# Fitting a helical minibinder to a site of mixed charge

A surface that mixes acidic, basic and nonpolar side chains poses a problem of placement: a charge that complements one residue may repel its neighbor, and burying any charge costs favorable interactions with water. Such a site, on diphosphoinositol-polyphosphate diphosphatase from Bdelloidea, was the target of a 63-residue minibinder with two helices. All structures, and all judgments of stronger, weaker or unchanged binding, were computed rather than measured.

Target sequence: MCPFVDRRSQEEKQGIEICINFYYVYFFYNVIKLLIFLSEIEIEEKIKRSVFFVSVLRRIEMTGNNPLEKDDNKMRFFDDDGYRQRAACVCVRNQYEDEILLITSHRDKSSWIFPGGGVEPNESPHEAAHRELYEEAGVKGRILRELGIFENRERNHRTTVFVVYFEEEYDDWDDKRLIGRQRNWYHIKDVYSLLTNSKPSQLKFLEKFISTSPNRINLLHEISS

Starting binder sequence: SEEEKQATKLRLEAAINIYDYLIKELEKLPPDAPEEKKKAYKLAIRRFKLAIEYNEELEDKMD

In silico complex, binder last:
């Protein structure tokens, strides 16, 4: 039931179309207010308000009565065929490539995954890999090689994966401050089981990493022991 | 149910799209803006990106 119709409570005959229009107007008005308020005062309170109004929008979409402008509500960055572009890092600690940097998942602090995230506008996947490594893990390094582009058709993601050689590690970084995100170096023999339990879709990054490593014979022996 | 699962996925994707929109708007800040404002916008952008990550992890666990 639309809250604006309830407050008016004059006639139910005004119909669902008027109720849906009020939700869209109310939603966009609050988005604009949030943008203005973020420039002035408290970002966290505005984020909470945005999540609340996302819930209102969800109710409208669940009615199925609005010929929804889903393309108008779609604000993800896309390449030409509609896939979200992402970059990820296999960050190695040394020339043997047998110690790998993982980070905790945002939702589950017991889950360990490769660093990575969405490519921003006017940013190459190469640049995104460096940025995400710094923001998520507080690490800087140099790219040794590109493992390729990995598609997830079910999620419409296209992830370019890079091998990065560790150069600097910082004690304070964005995701540590914001969400308490942890980082750790794991030996290659432990990485397979960690990813299997936390994010099996990334196992293909690990497999390609190993097959292209200059130390691949030793890595394969380490995993099989 | 399958219908409830699909409805939840649509809500998560709608939330992701809204966060992407907010990030895009924040990225319009002129490069000559005051340094304090640049820092606040960068923090807000990171918080929205983390909110996106959270919703994507929710979707992954539904599969």
């Amino acid at each position: 039931m639309c809250p604006f119709v309830d407050r008016r409570s004059q006639e139910e005959k005004q119909g669902i179309e008027i109720c849906i229009n009020f939700y869209y107007v109310y939603f966009f008005y609050n988005v604009i207010k949030l943008l203005i308020f973020l420039s002035e005062i408290e970002i966290e309170e505005k984020i909470k308000r945005s999540v609340f109004f996302v819930s209102v929008l969800r109710r409208i979409e669940m009615t199925g009565n609005n010929p929804l402008e889903k393309d108008d509500n779609k604000m993800r960055f896309f390449d030409d065929d509609g896939y979200r572009q992402r970059a990820a890092c296999v960050c190695v600690r040394n020339q043997y490539e047998d110690e790998i940097l993982l980070i905790t998942s945002h939702r589950d602090k017991s889950s360990w995954i490769f660093p990575g995230g969405g490519v921003e506008p006017n940013e190459s996947p190469h640049e995104a890999a460096h940025r995400e490594l710094y923001e998520e893990a507080g690490v800087k390094g140099r790219i040794l090689r590109e493992l390729g582009i990995f598609e997830n058709r079910e999620r419409n993601h296209r992830t370019t994966v890079f091998v990065v050689y560790f150069e600097e590690e910082y004690d304070d970084w964005d995701d540590k401050r914001l969400i308490g995100r942890q980082r750790n170096w794991y030996h290659i023999k432990d990485v397979y089981s960690l990813l299997t339990n936390s994010k099996p879709s990334q196992l293909k990054f690990l497999e390609k990493f190993i097959s292209t490593s200059p130390n691949r014979i030793n890595l394969l022996h380490e995993i099989s022991s | 149910s399958e219908e409830e699962k699909q409805a939840t996925k649509l809500r998560l994707e709608a939330a992701i799209n809204i966060y992407d929109y907010l990030i895009k708007e924040l990225e319009k800040l002129p490069p000559d803006a005051p340094e304090e404002k640049k820092k606040a916008y960068k923090l807000a952008i990171r918080r929205f990106k983390l909110a996106i990550e959270y919703n994507e992890e929710l979707e992954d666990k539904m599969d």

Each variant was made from the running best and compared with it, beginning with the starting design.

## K24I

K24I, in helix 1, ranked higher and became the running best. The lysine had made no steady contact, whereas isoleucine lay against target N73 and F77. A branched hydrocarbon probably suited the phenyl ring better than a flexible, charged chain did. The binder also shifted, bringing its D20 against target F77 and breaking the hydrogen bond from its E57 to target S105.

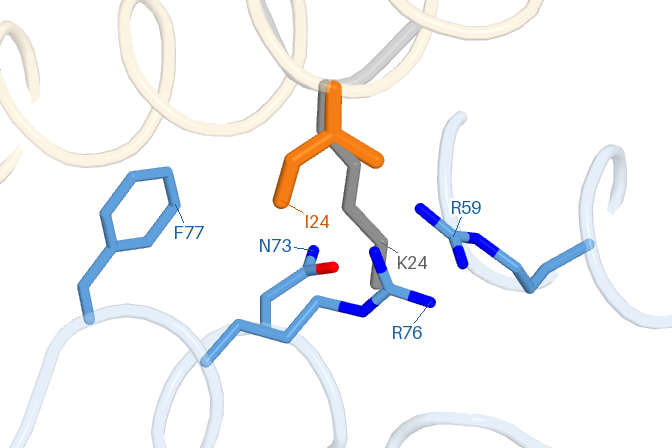
K24I near target N73, R76 and F77, with the old binder laid onto the new pose, the old side chain gray, the new one orange and target residues blue. In every panel, a dashed line is a polar contact in that particular model; only those that persist from model to model count as bonds in the text.

## D60R

With D60R, in helix 2, the modelled interaction became far weaker, and the substitution was dropped. Aspartate had formed a salt bridge with target R155. Reversing the charge plausibly turned attraction into repulsion, although the variant could not be placed reliably enough to assign contacts.

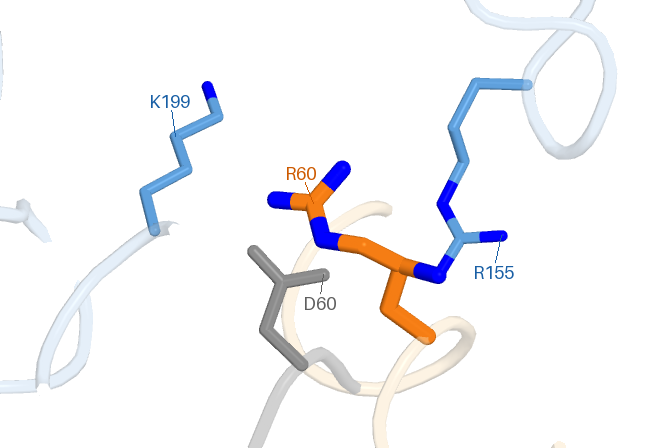
D60R with target R155 and K199.

## E53T/E57D

The helix 2 pair E53T/E57D ranked far lower and was discarded. Binder E53 had rested against target H106 and paired with target R181, while binder E57 had hydrogen-bonded to the target backbone at H106 and R107. No dependable pose emerged for the variant. The shorter side chains may have fallen short of these partners, but their separate effects could not be distinguished.

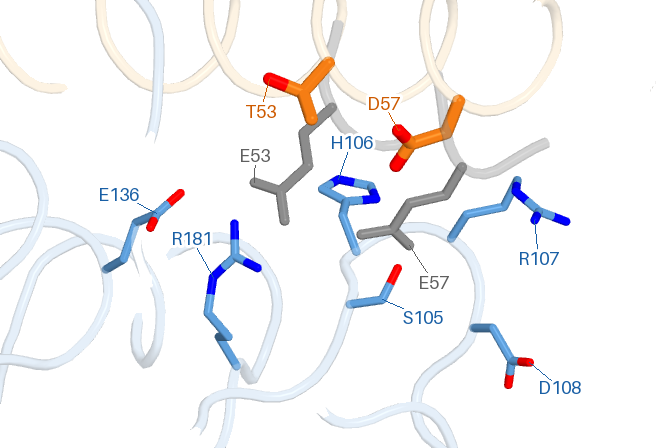
E53T/E57D with target S105, H106, R107, D108, E136 and R181.

## E53D

E53D weakened the modelled interaction, so glutamate stayed. In a shifted pose, aspartate lost both the packing against target H106 and the salt bridge with target R181, yet remained near the target's acidic E136. New helix 1 contacts did not compensate. Since aspartate has the same charge but one less methylene group, reach probably mattered here.

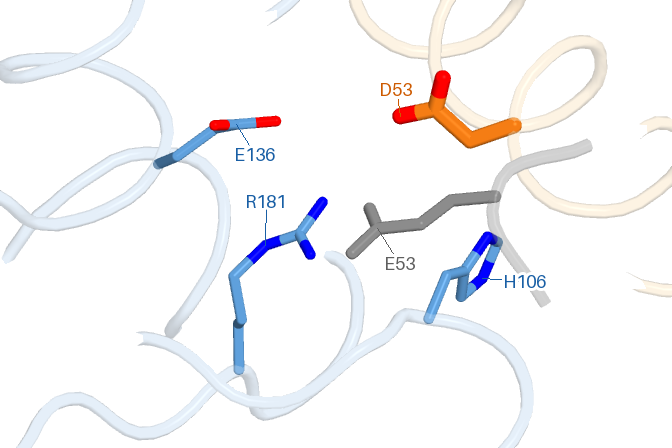
E53D with target H106, E136 and R181.

## L10A/K61L

L10A/K61L ranked higher, and both substitutions were carried forward. Binder position 10, in helix 1, had no steady contact before or after. In helix 2, leucine preserved the packing of binder K61 against target R107 while removing a positive charge beside that arginine. The pose moved, and binder E57 regained its hydrogen bond to target S105. Relief of repulsion is a reasonable explanation, though neither substitution was tested alone.

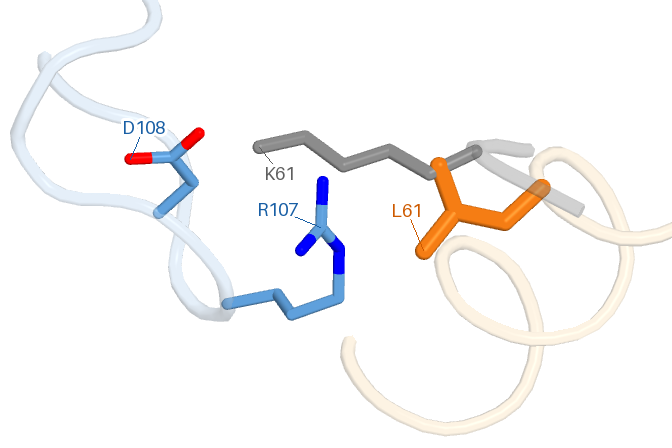
K61L with target R107 and D108.

## E57N

The E57N variant ranked lower and was set aside. Asparagine still hydrogen-bonded to target S105 and lay against target R107, but the bonds to the target backbone at H106 and R107 disappeared. As the binder shifted, its L50 also lost a backbone hydrogen bond to target H106. The longer, charged glutamate was probably the better acceptor for this loop's backbone NH groups.

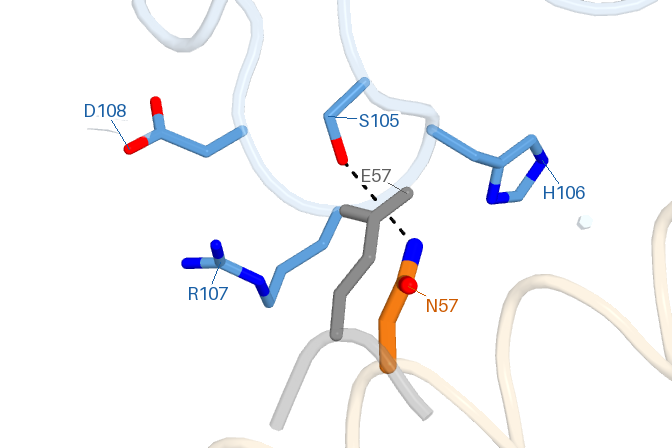
E57N beside the target segment from S105 to D108.

## E56D

E56D, in helix 2, gave a weaker modelled interaction and was not kept. Glutamate had hydrogen-bonded to target H157; aspartate instead formed salt bridges with target R84, R86 and R155, plus a backbone hydrogen bond to the last. Those gains do not explain the result. The cost may have come from the accompanying shift, which added some helix 1 contacts but broke the salt bridge from binder D20 to target R84 and separated binder L43 from target L178.

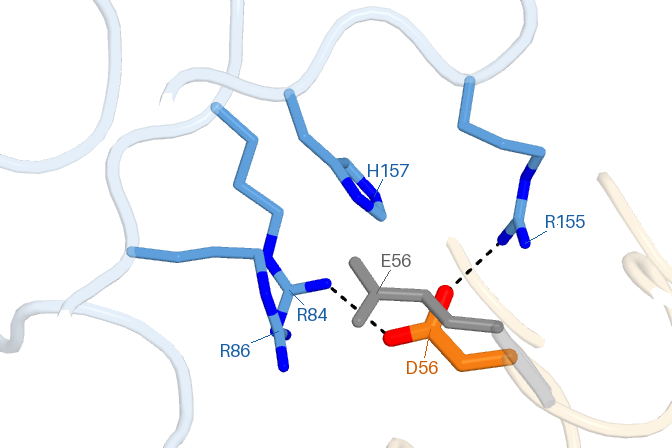
E56D with target R84, R86, R155 and H157.

## D60W

D60W ranked far lower, leaving the running best unchanged. Tryptophan lay against target R155 but could not reproduce the salt bridge. The altered pose also cost binder D20, E56 and E57 their polar links to target R84, H157 and H106, respectively. Together with D60R, this suggested that the position needed a small, acidic side chain.

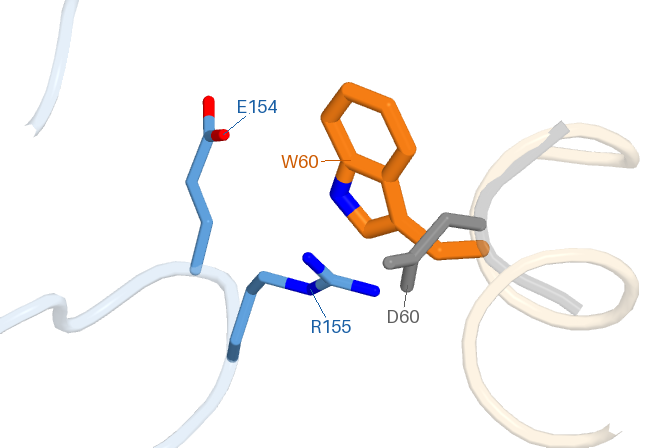
D60W with target E154 and R155, the old binder laid onto the new pose.

## R46D

The modelled interaction was much weaker with R46D, in helix 2, and arginine was retained. It had formed salt bridges with target E132, E135, E136 and D175 and packed against target L178. The variant's placement was too uncertain to interpret, but aspartate would presumably be repelled by this acidic cluster, despite the nearby target R131 and R181.

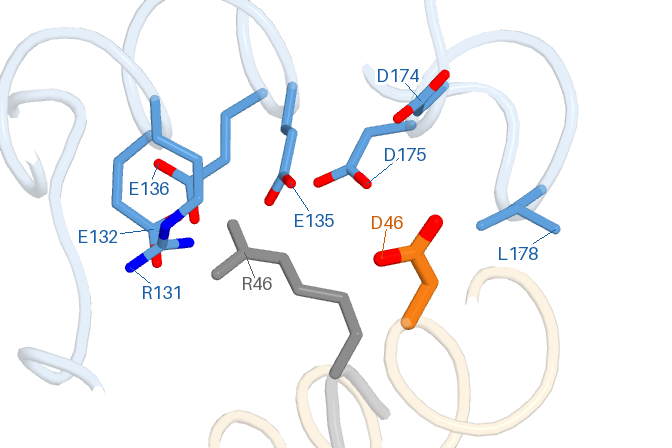
R46D with target R131, E132, E135, E136, D175 and L178.

## L58M

L58M, in helix 2, ranked about the same and was not adopted. Leucine had only grazed target R107, whereas methionine packed against it, and a shift added contacts from helix 1. The extra contact brought no evident benefit, perhaps because ordering a flexible methionine carries its own cost.

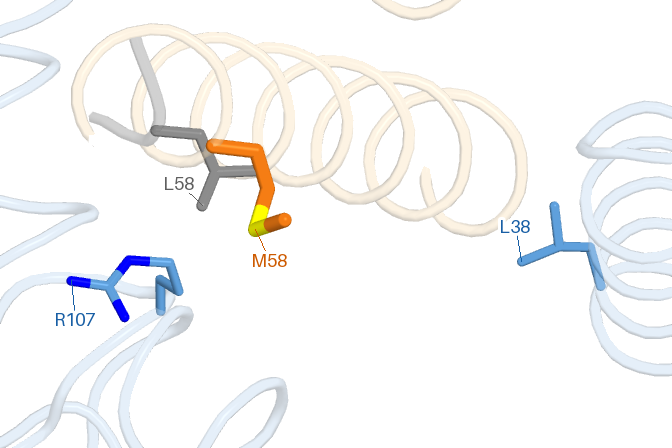
L58M with target L38 and R107.

## E59L

E59L, in helix 2, strengthened the modelled interaction and joined the running best. Although glutamate had paired with target R155 in the starting design, by this stage it made only glancing contact. Leucine settled against that arginine, and the adjusted pose brought binder E56 against target H157. With binder D60 already supplying a countercharge, nonpolar packing was probably more useful than another acid.

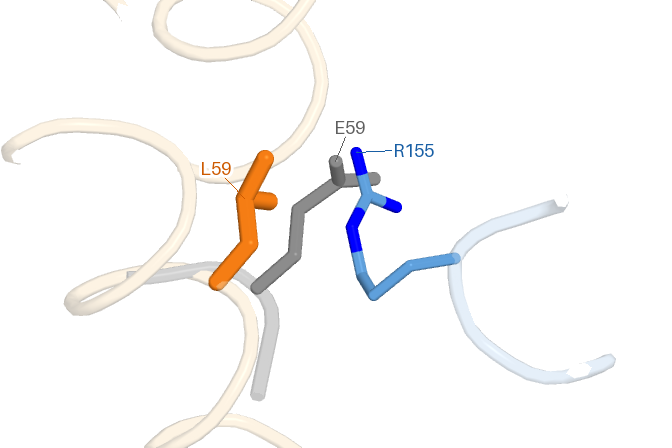
E59L with target R155.

## E27S

E27S, in helix 1, ranked higher and was carried forward. Glutamate had formed a salt bridge with target R76 but also sat near the acidic target E120. Serine gave up both interactions and stayed against target P121. In the shifted pose, binder K49 gained a salt bridge with target E132 and a hydrogen bond to the backbone of target G118, while binder E53 bonded to the backbone of target H106. These gains and the reduced repulsion may have outweighed the lost salt bridge and some lost packing elsewhere.

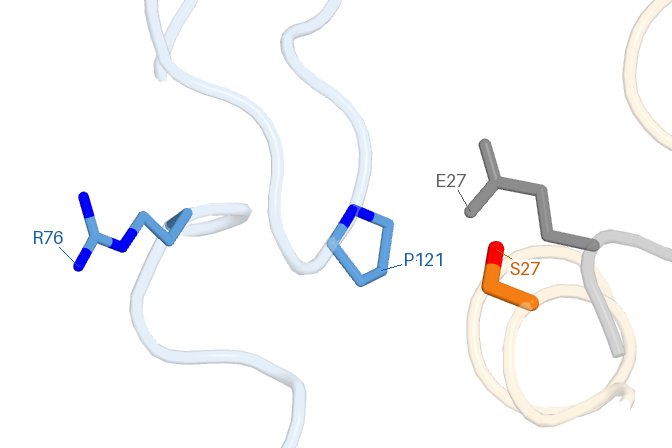
E27S with target R76 and P121.

## N17V

N17V, in helix 1, left the ranking essentially unchanged, so asparagine remained. It had touched target L68, while valine found no steady partner. Other contacts came and went as the binder moved, suggesting that this one was either minor or compensated for.

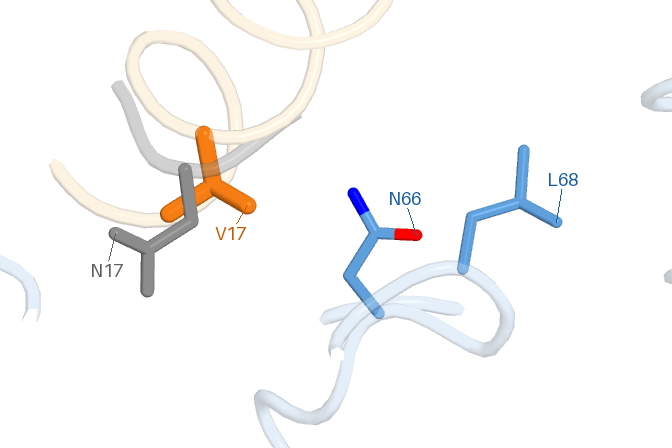
N17V with target N66 and L68.

## A40W

A40W, in helix 2, made little difference to the modelled interaction and was not kept. Alanine had no steady contact, whereas tryptophan reached target I43 and K46 in a shifted pose. The contacts do not reveal why this added packing brought no advantage.

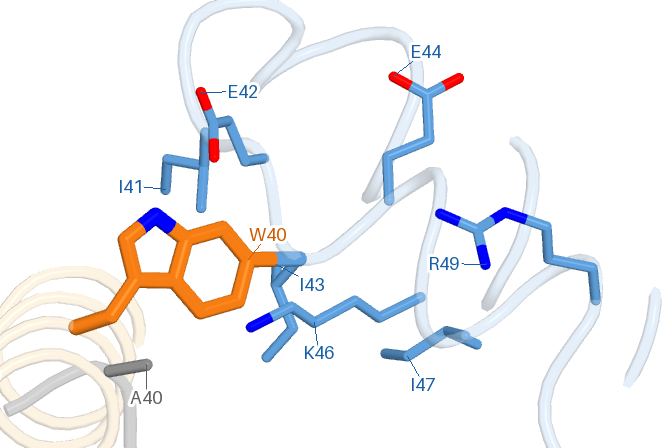
A40W with target residues including I43, K46 and I47.

## Y19Q

Y19Q, in helix 1, ranked roughly level with the running best, which stayed in place. Tyrosine had merely brushed target L34, and glutamine lay against target F27. Binder E57 gained a salt bridge with target R107 as binder D63 lost its packing against target E154, changes that may have balanced out.

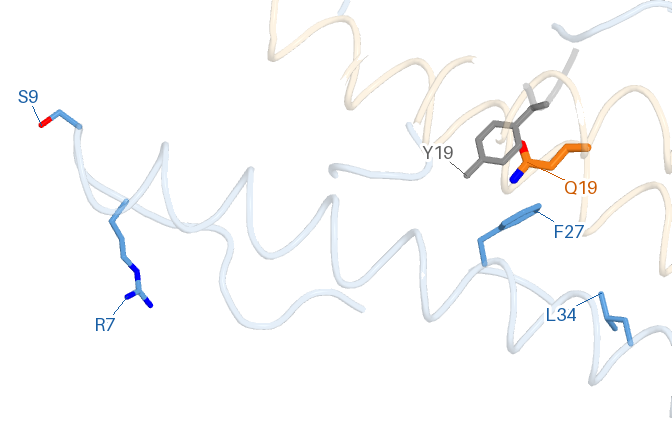
Y19Q with target R7, S9, F27 and L34.

## The design with L10A/K24I/E27S/E59L/K61L

The best design overall combined L10A/K24I/E27S/E59L/K61L. It ranked far higher than the start, and its interface was predicted with confidence.

Final binder sequence: SEEEKQATKARLEAAINIYDYLIIELSKLPPDAPEEKKKAYKLAIRRFKLAIEYNEELLDLMD

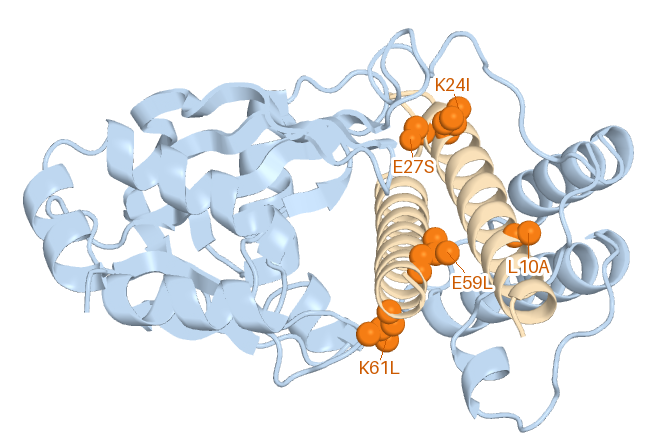
The whole final complex, with the target pale blue, the binder pale orange and side chains that differ from the start as orange spheres.

## What this target wants from a binder

The predictions favored precisely placed charges along binder helix 2: arginine at 46 for the target's acidic cluster, glutamate at 53 for target H106 and R181, glutamate at 57 for the target loop from S105 to R107, and aspartate at 60 for target R155. At binder position 56, glutamate, contacting target R84 and H157, was preferred to aspartate.

Around these, the predictions favored uncharged binder residues: isoleucine at 24 against target F77, serine at 27 against target P121, and leucine at 59 against target R155. Leucine at 61, beside target R107, fitted this pattern, though it was tested only with L10A.

The changes to avoid in the binder were reversing the charge at 46 or 60, placing a bulky aromatic at 60, and replacing the glutamates at 53, 56 or 57 with shorter residues. The substitutions tried at 17, 19, 40 and 58 were about neutral, and added contact alone did not ensure stronger predicted binding.